A histidine on a helix of Plav_3586, a bacterial UPF0102 protein, was the most distinctive residue of the site considered here. The binder was a 123-residue nanobody, and each variant was compared with the parent sequence, meaning the best design up to that point. All structures and binding effects described here were computed, and none was measured.

Target sequence: MKPARFAPRAARKGNPATGLAAYRLGLRAETLAVLLLRLKGYRVVARRLKTPAGEIDLVVRRGRALAVVEVKARGEGDAAAEALLPRQQRRLERAAAHLLGRYPHFADLDLRFDVVLIVPRRWPRHLADAWRP

Starting nanobody: QLQLQESGPGLVKPSETLSLTCTVSGGSVTDEKFGFGWIRQPPGKGLEWIGHILGGVDTDYNPSLENRVTISVDTSKNQFSLKLSSVTAADTAVYYCARIGYDRSKGGRSFVRGQGTLVTVSS

Residues were numbered sequentially along each chain, without an antibody numbering scheme. The starting nanobody could not be placed reliably on the target.

## Variant 1: D60E and R109I

The D60E substitution in CDR2, together with R109I in CDR3, reduced predicted affinity for the target. One lengthened an acid and the other exchanged a positive charge for a branched hydrocarbon. Neither the parent sequence nor the variant had a dependable binding geometry, so no contacts could explain the loss.

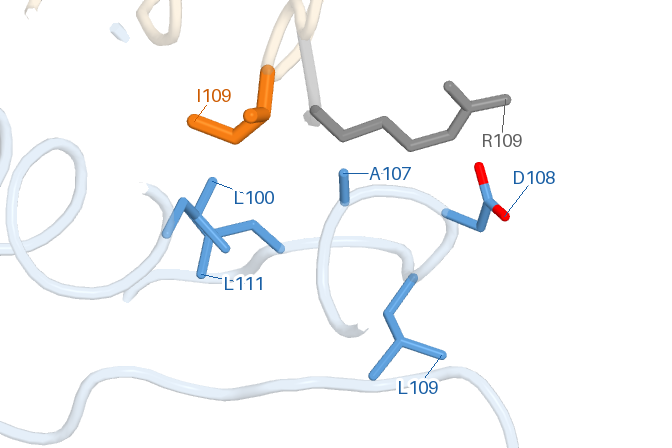
R109I is shown near target L100, A107 and L111, with the old side chain in gray, the new one in orange and target residues in blue. Dashes in these pictures mark polar contacts in a single prediction; the text follows the consensus of the predictions, so the two can differ.

## Variant 2: D60S and R104Q

Here D60S in CDR2 and R104Q in CDR3 lowered predicted binding. Both replaced charged side chains with neutral polar ones, but the complex remained too uncertain to interpret. The starting design stayed as the parent sequence.

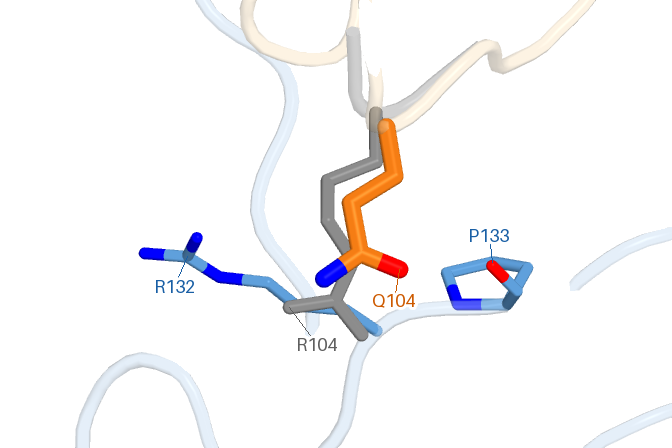
R104Q is shown with target R132 and P133.

## Variant 3: F111R

The binder bearing F111R in CDR3 was predicted to stick to the target far better than the parent sequence. A well-defined complex appeared, in which the arginine formed a salt bridge with target D108, hydrogen-bonded to the backbone of target P104 and lay against target A107. Phenylalanine could make neither polar interaction, so these probably helped settle the nanobody on the site. F111R was carried forward.

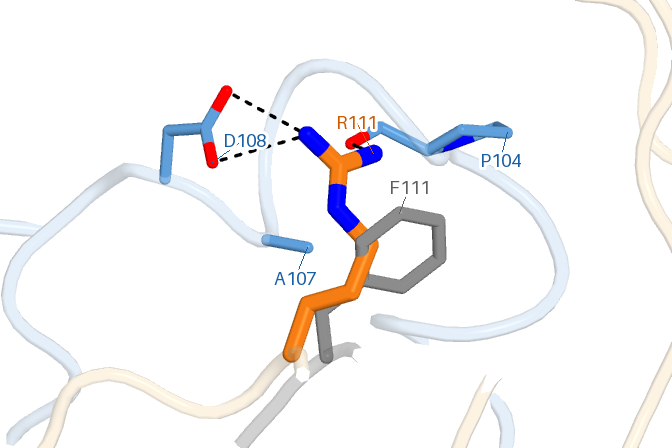
F111R is shown with target P104, A107 and D108.

## Variant 4: H52E, I100H and R111L

The H52E substitution in CDR2, with I100H and R111L in CDR3, sharply reduced predicted affinity. In the parent sequence, binder H52 had hydrogen-bonded to target H98, the helix histidine, while binder I100 had rested on target L100 and G101. The variant put a charge at the first position and a polar ring at the second, and gave up the arginine's polar bonds. It no longer docked convincingly, although no single substitution could be blamed, and it was dropped.

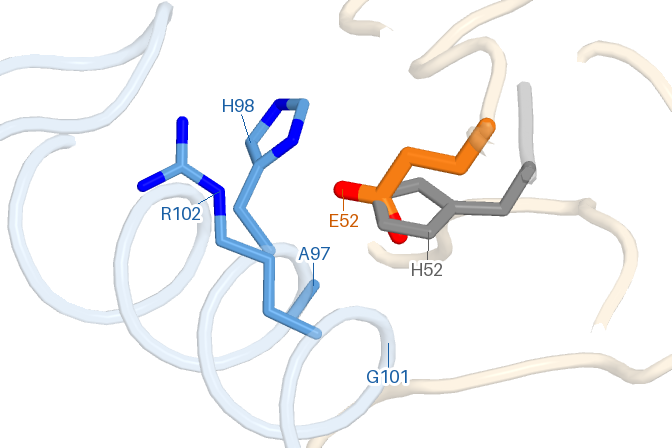
H52E is shown with target A97, H98, G101 and R102.

## Variant 5: Y102N and R109K

Here Y102N and R109K, both in CDR3, lowered computed binding and were not kept. The tyrosine had spanned target L111, F113 and P133, whereas the smaller asparagine reached only L111. Binder R109 had paired with target D110, despite lying near the like charge of target R64, and the lysine found no lasting partner. Hydrogen bonds from binder D58 and R104 also disappeared, so lost packing and lost polar contacts may both have mattered.

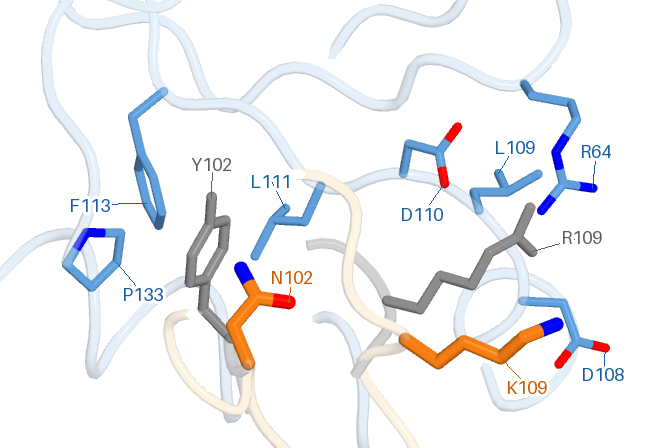
Y102N and R109K are shown with target R64, D110, L111, F113 and P133.

## Variant 6: S110E

The binder bearing S110E in CDR3 was predicted to hold the target less well than the parent sequence, which was retained. The serine had hydrogen-bonded to the backbone of target A107, while the glutamate made no persistent contact. Binder R104 also lost its bonds to the backbone of target R132 and P133. A small hydroxyl side chain seemed to suit this position better than a long acid.

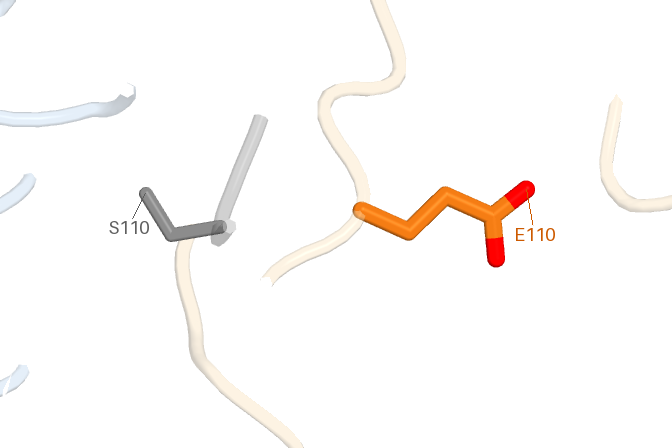
S110E is shown with the old binder laid onto the new pose and no target residue close enough to draw.

## Variant 7: D58E and I100V

The D58E substitution in CDR2, with I100V in CDR3, enhanced predicted affinity. The glutamate kept the hydrogen bond to target H98 and added packing against that ring and target P52. The valine preserved the contacts with target L100 and G101, though binder L54 slipped off target A97. The acid's longer reach was a plausible source of the gain, but neither substitution was tested alone. Both entered the parent sequence.

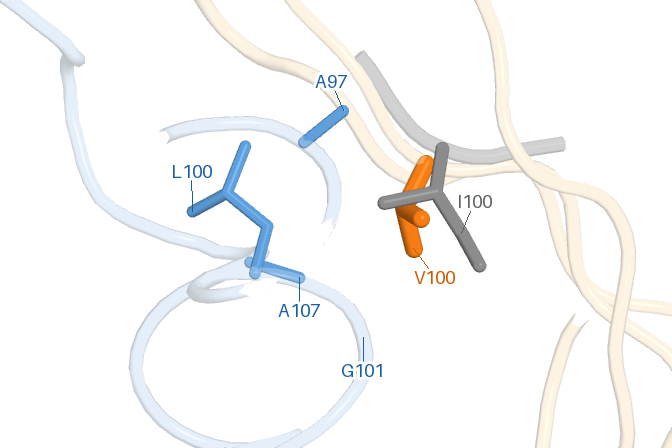
I100V is shown with target A97, L100, G101 and A107.

## Variant 8: G101Y and S110T

Here G101Y and S110T in CDR3 lowered modelled binding substantially and were discarded. The glycine had only grazed target A97 and L100, and the much larger tyrosine merely brushed L100. The threonine, despite its hydroxyl, lost the serine's hydrogen bond to target A107. Neither position appeared to turn added bulk into useful contact.

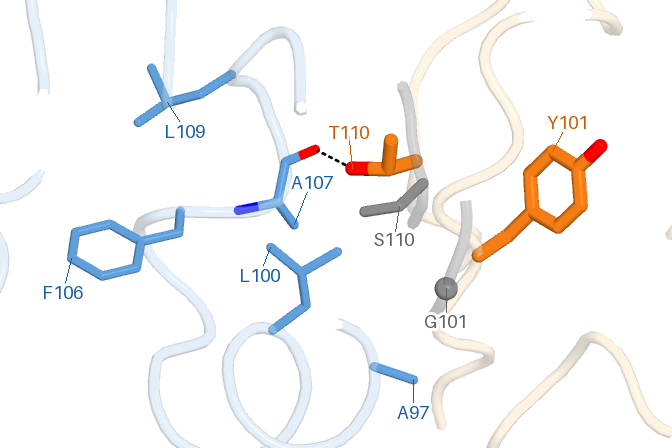
S110T and G101Y are shown with target A97, L100, F106 and A107.

## Variant 9: R111F

The binder bearing the CDR3 reversion R111F was predicted to stick less well than the parent sequence. The ring still lay on target A107, but the salt bridge to target D108 and the hydrogen bond to target P104 were gone. Those bonds apparently still helped in this background, and the arginine stayed.

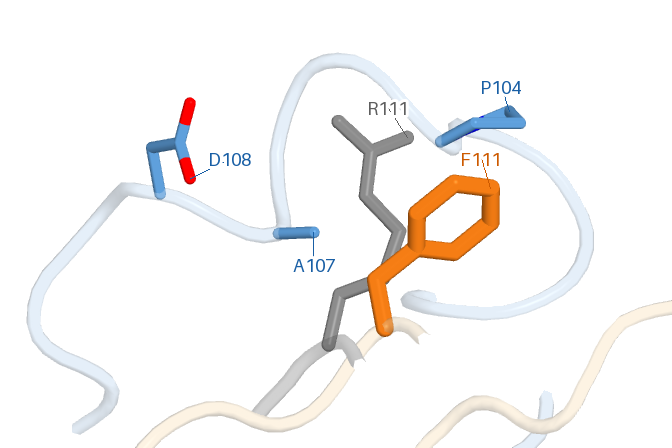
R111F is shown with target P104, A107 and D108.

## Variant 10: G101F

The G101F substitution in CDR3 greatly reduced predicted affinity and was rejected. Like the earlier tyrosine, the phenylalanine made only glancing contact with target L100. Elsewhere, binder I39 left target P104 and binder R111 lost its salt bridge. This isolated the cost of a ring at binder position 101, and suggested that the loop needed glycine's small size or backbone freedom to seat itself.

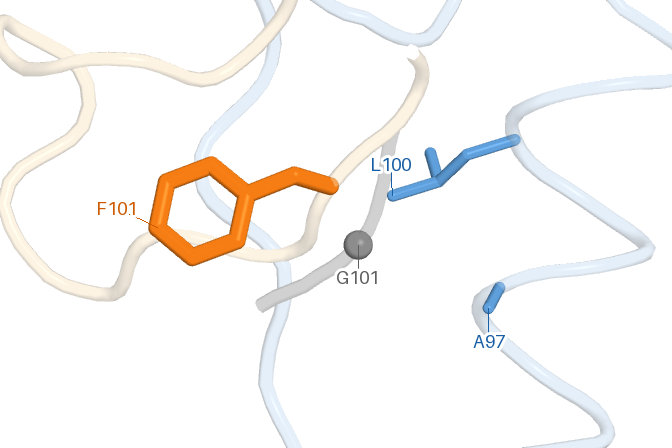
G101F is shown with target A97 and L100.

## Variant 11: K33R and T59V

Here K33R in CDR1 and T59V in CDR2 kept predicted binding about steady. Before and after, binder position 33 only skimmed target A97, and position 59 only skimmed target P52. Both seemed too peripheral for these modest changes to matter, and the parent sequence was unchanged.

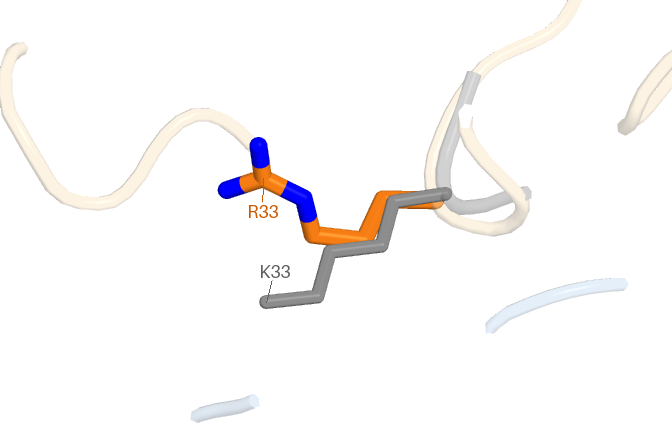
K33R is shown with no target residue near enough to draw.

## Variant 12: G108I and S110W

The binder bearing G108I and S110W in CDR3 was expected to hold the target far less well than the parent sequence. The isoleucine lost the glycine's light touch on target L109 and L111. The tryptophan packed against target L100, F106 and A107, but the serine's hydrogen bond vanished, as did the contacts of binder I39 with target P104 and binder Y102 with target F113. The bulk may have displaced the loop, and neither substitution was kept.

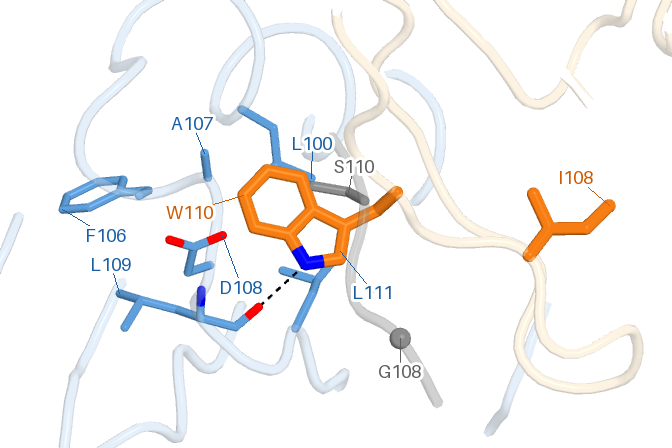
S110W and G108I are shown with target L100, F106, A107, L109 and L111.

## Variant 13: E58W, Y102I and R109M

The E58W substitution in CDR2, with Y102I and R109M in CDR3, strongly reduced computed affinity. The tryptophan lay against target P52 and R94 but gave up the hydrogen bond to target H98. The isoleucine kept the tyrosine's partners and added target E93, while the methionine traded a salt bridge for packing on target L100, A107, L109 and L111. Losing the histidine bond may have outweighed the new packing, although the three effects could not be separated. The variant was set aside.

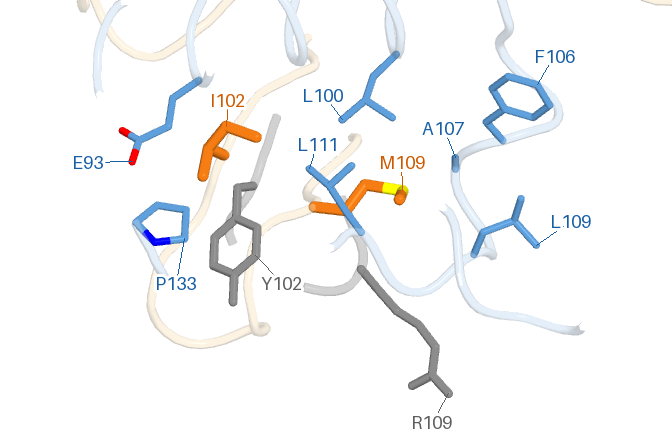
R109M and Y102I are shown with target E93, L100, A107, L109, L111 and P133.

## Variant 14: G35V, R109I and R111F

Here G35V in CDR1, with R109I and R111F in CDR3, raised predicted binding. The valine reached target A97, where the glycine had made no stable contact. The isoleucine gave up the salt bridge to target D110, removed the charge near target R64 and settled on target L100, A107 and L111. The phenylalanine covered target P104 and A107, while binder I39 and W49 left that proline and binder V100 left target G101.

Because R111F alone had been unfavorable, the other two substitutions probably compensated for it or changed how the ring sat. R109I had also appeared in a losing pair with D60E, so its value may have depended on context. All three were carried forward.

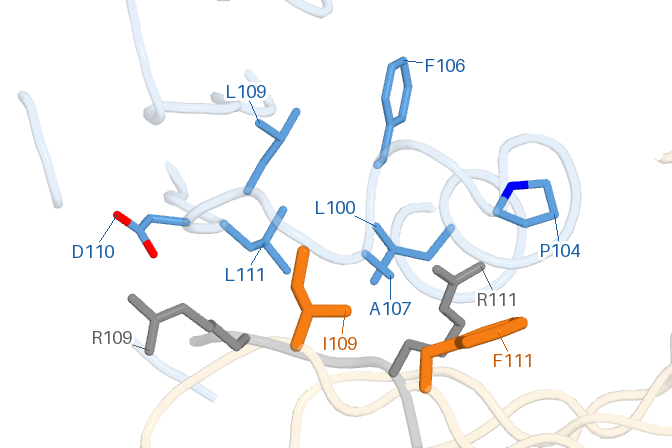
R109I and R111F are shown with target L100, P104, A107, D110 and L111.

## Variant 15: I109V

The binder bearing I109V in CDR3 was predicted to stick about as well as the parent sequence. The valine met the same target residues, L100, A107 and L111, although binder Y102 lost its contact with L111. The patch seemed to accept either branched side chain, and the isoleucine was retained.

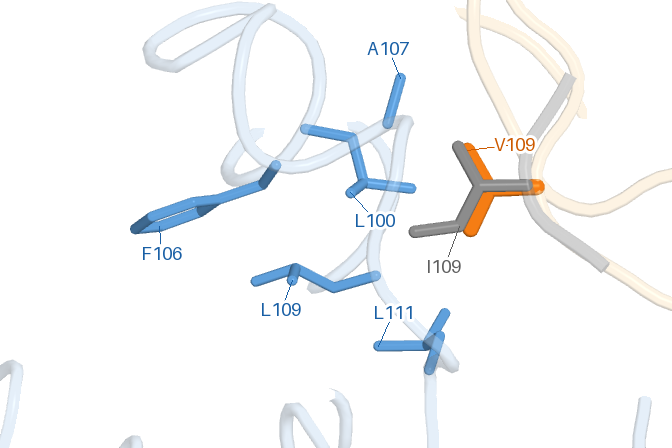
I109V is shown with target L100, F106, A107, L109 and L111.

## What the predictions favored

Variant 14 was the best design overall, with a confidently modelled interface and far better predicted binding than the start. It differed from the start by G35V, D58E, I100V and R109I.

Final nanobody: QLQLQESGPGLVKPSETLSLTCTVSGGSVTDEKFVFGWIRQPPGKGLEWIGHILGGVETDYNPSLENRVTISVDTSKNQFSLKLSSVTAADTAVYYCARVGYDRSKGGISFVRGQGTLVTVSS

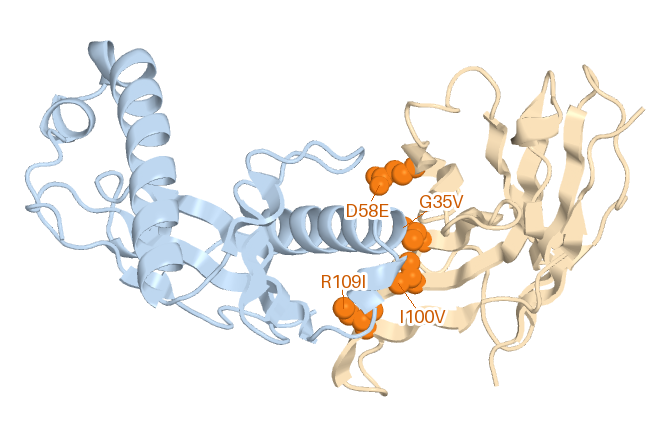
The whole final complex is shown with the target in pale blue, the binder in pale orange and side chains that differ from the start as orange spheres.

The predictions favored a largely polar grip around target H98. Binder H52 and E58 both hydrogen-bonded to it, with binder L54 packed alongside. The binder's acids E58 and D60 paired with target R94 and R102, respectively, and framework W49 hydrogen-bonded to the backbone of target G101.

Beside that grip, they favored hydrophobic side chains fitted to the nonpolar surface. Compact branched residues served at binder positions 35, 100 and 109, covering target A97, L100, A107 and L111, and binder Y102 lay across target L111 and P133. At binder position 111, arginine did better in direct comparisons, and phenylalanine came out ahead only in company with V35 and I109.

The predictions disfavored aromatic rings at binder G101, and every variant that replaced binder S110, D60 or Y102 or enlarged G108 fared worse, though mostly with other substitutions present. New packing from bulky residues did not rescue variants that lost the hydrogen bonds from binder position 58 to target H98 or from position 110 to target A107. The favored design kept both the acid and the serine, left the CDR3 glycines small, and added hydrophobic contact around them.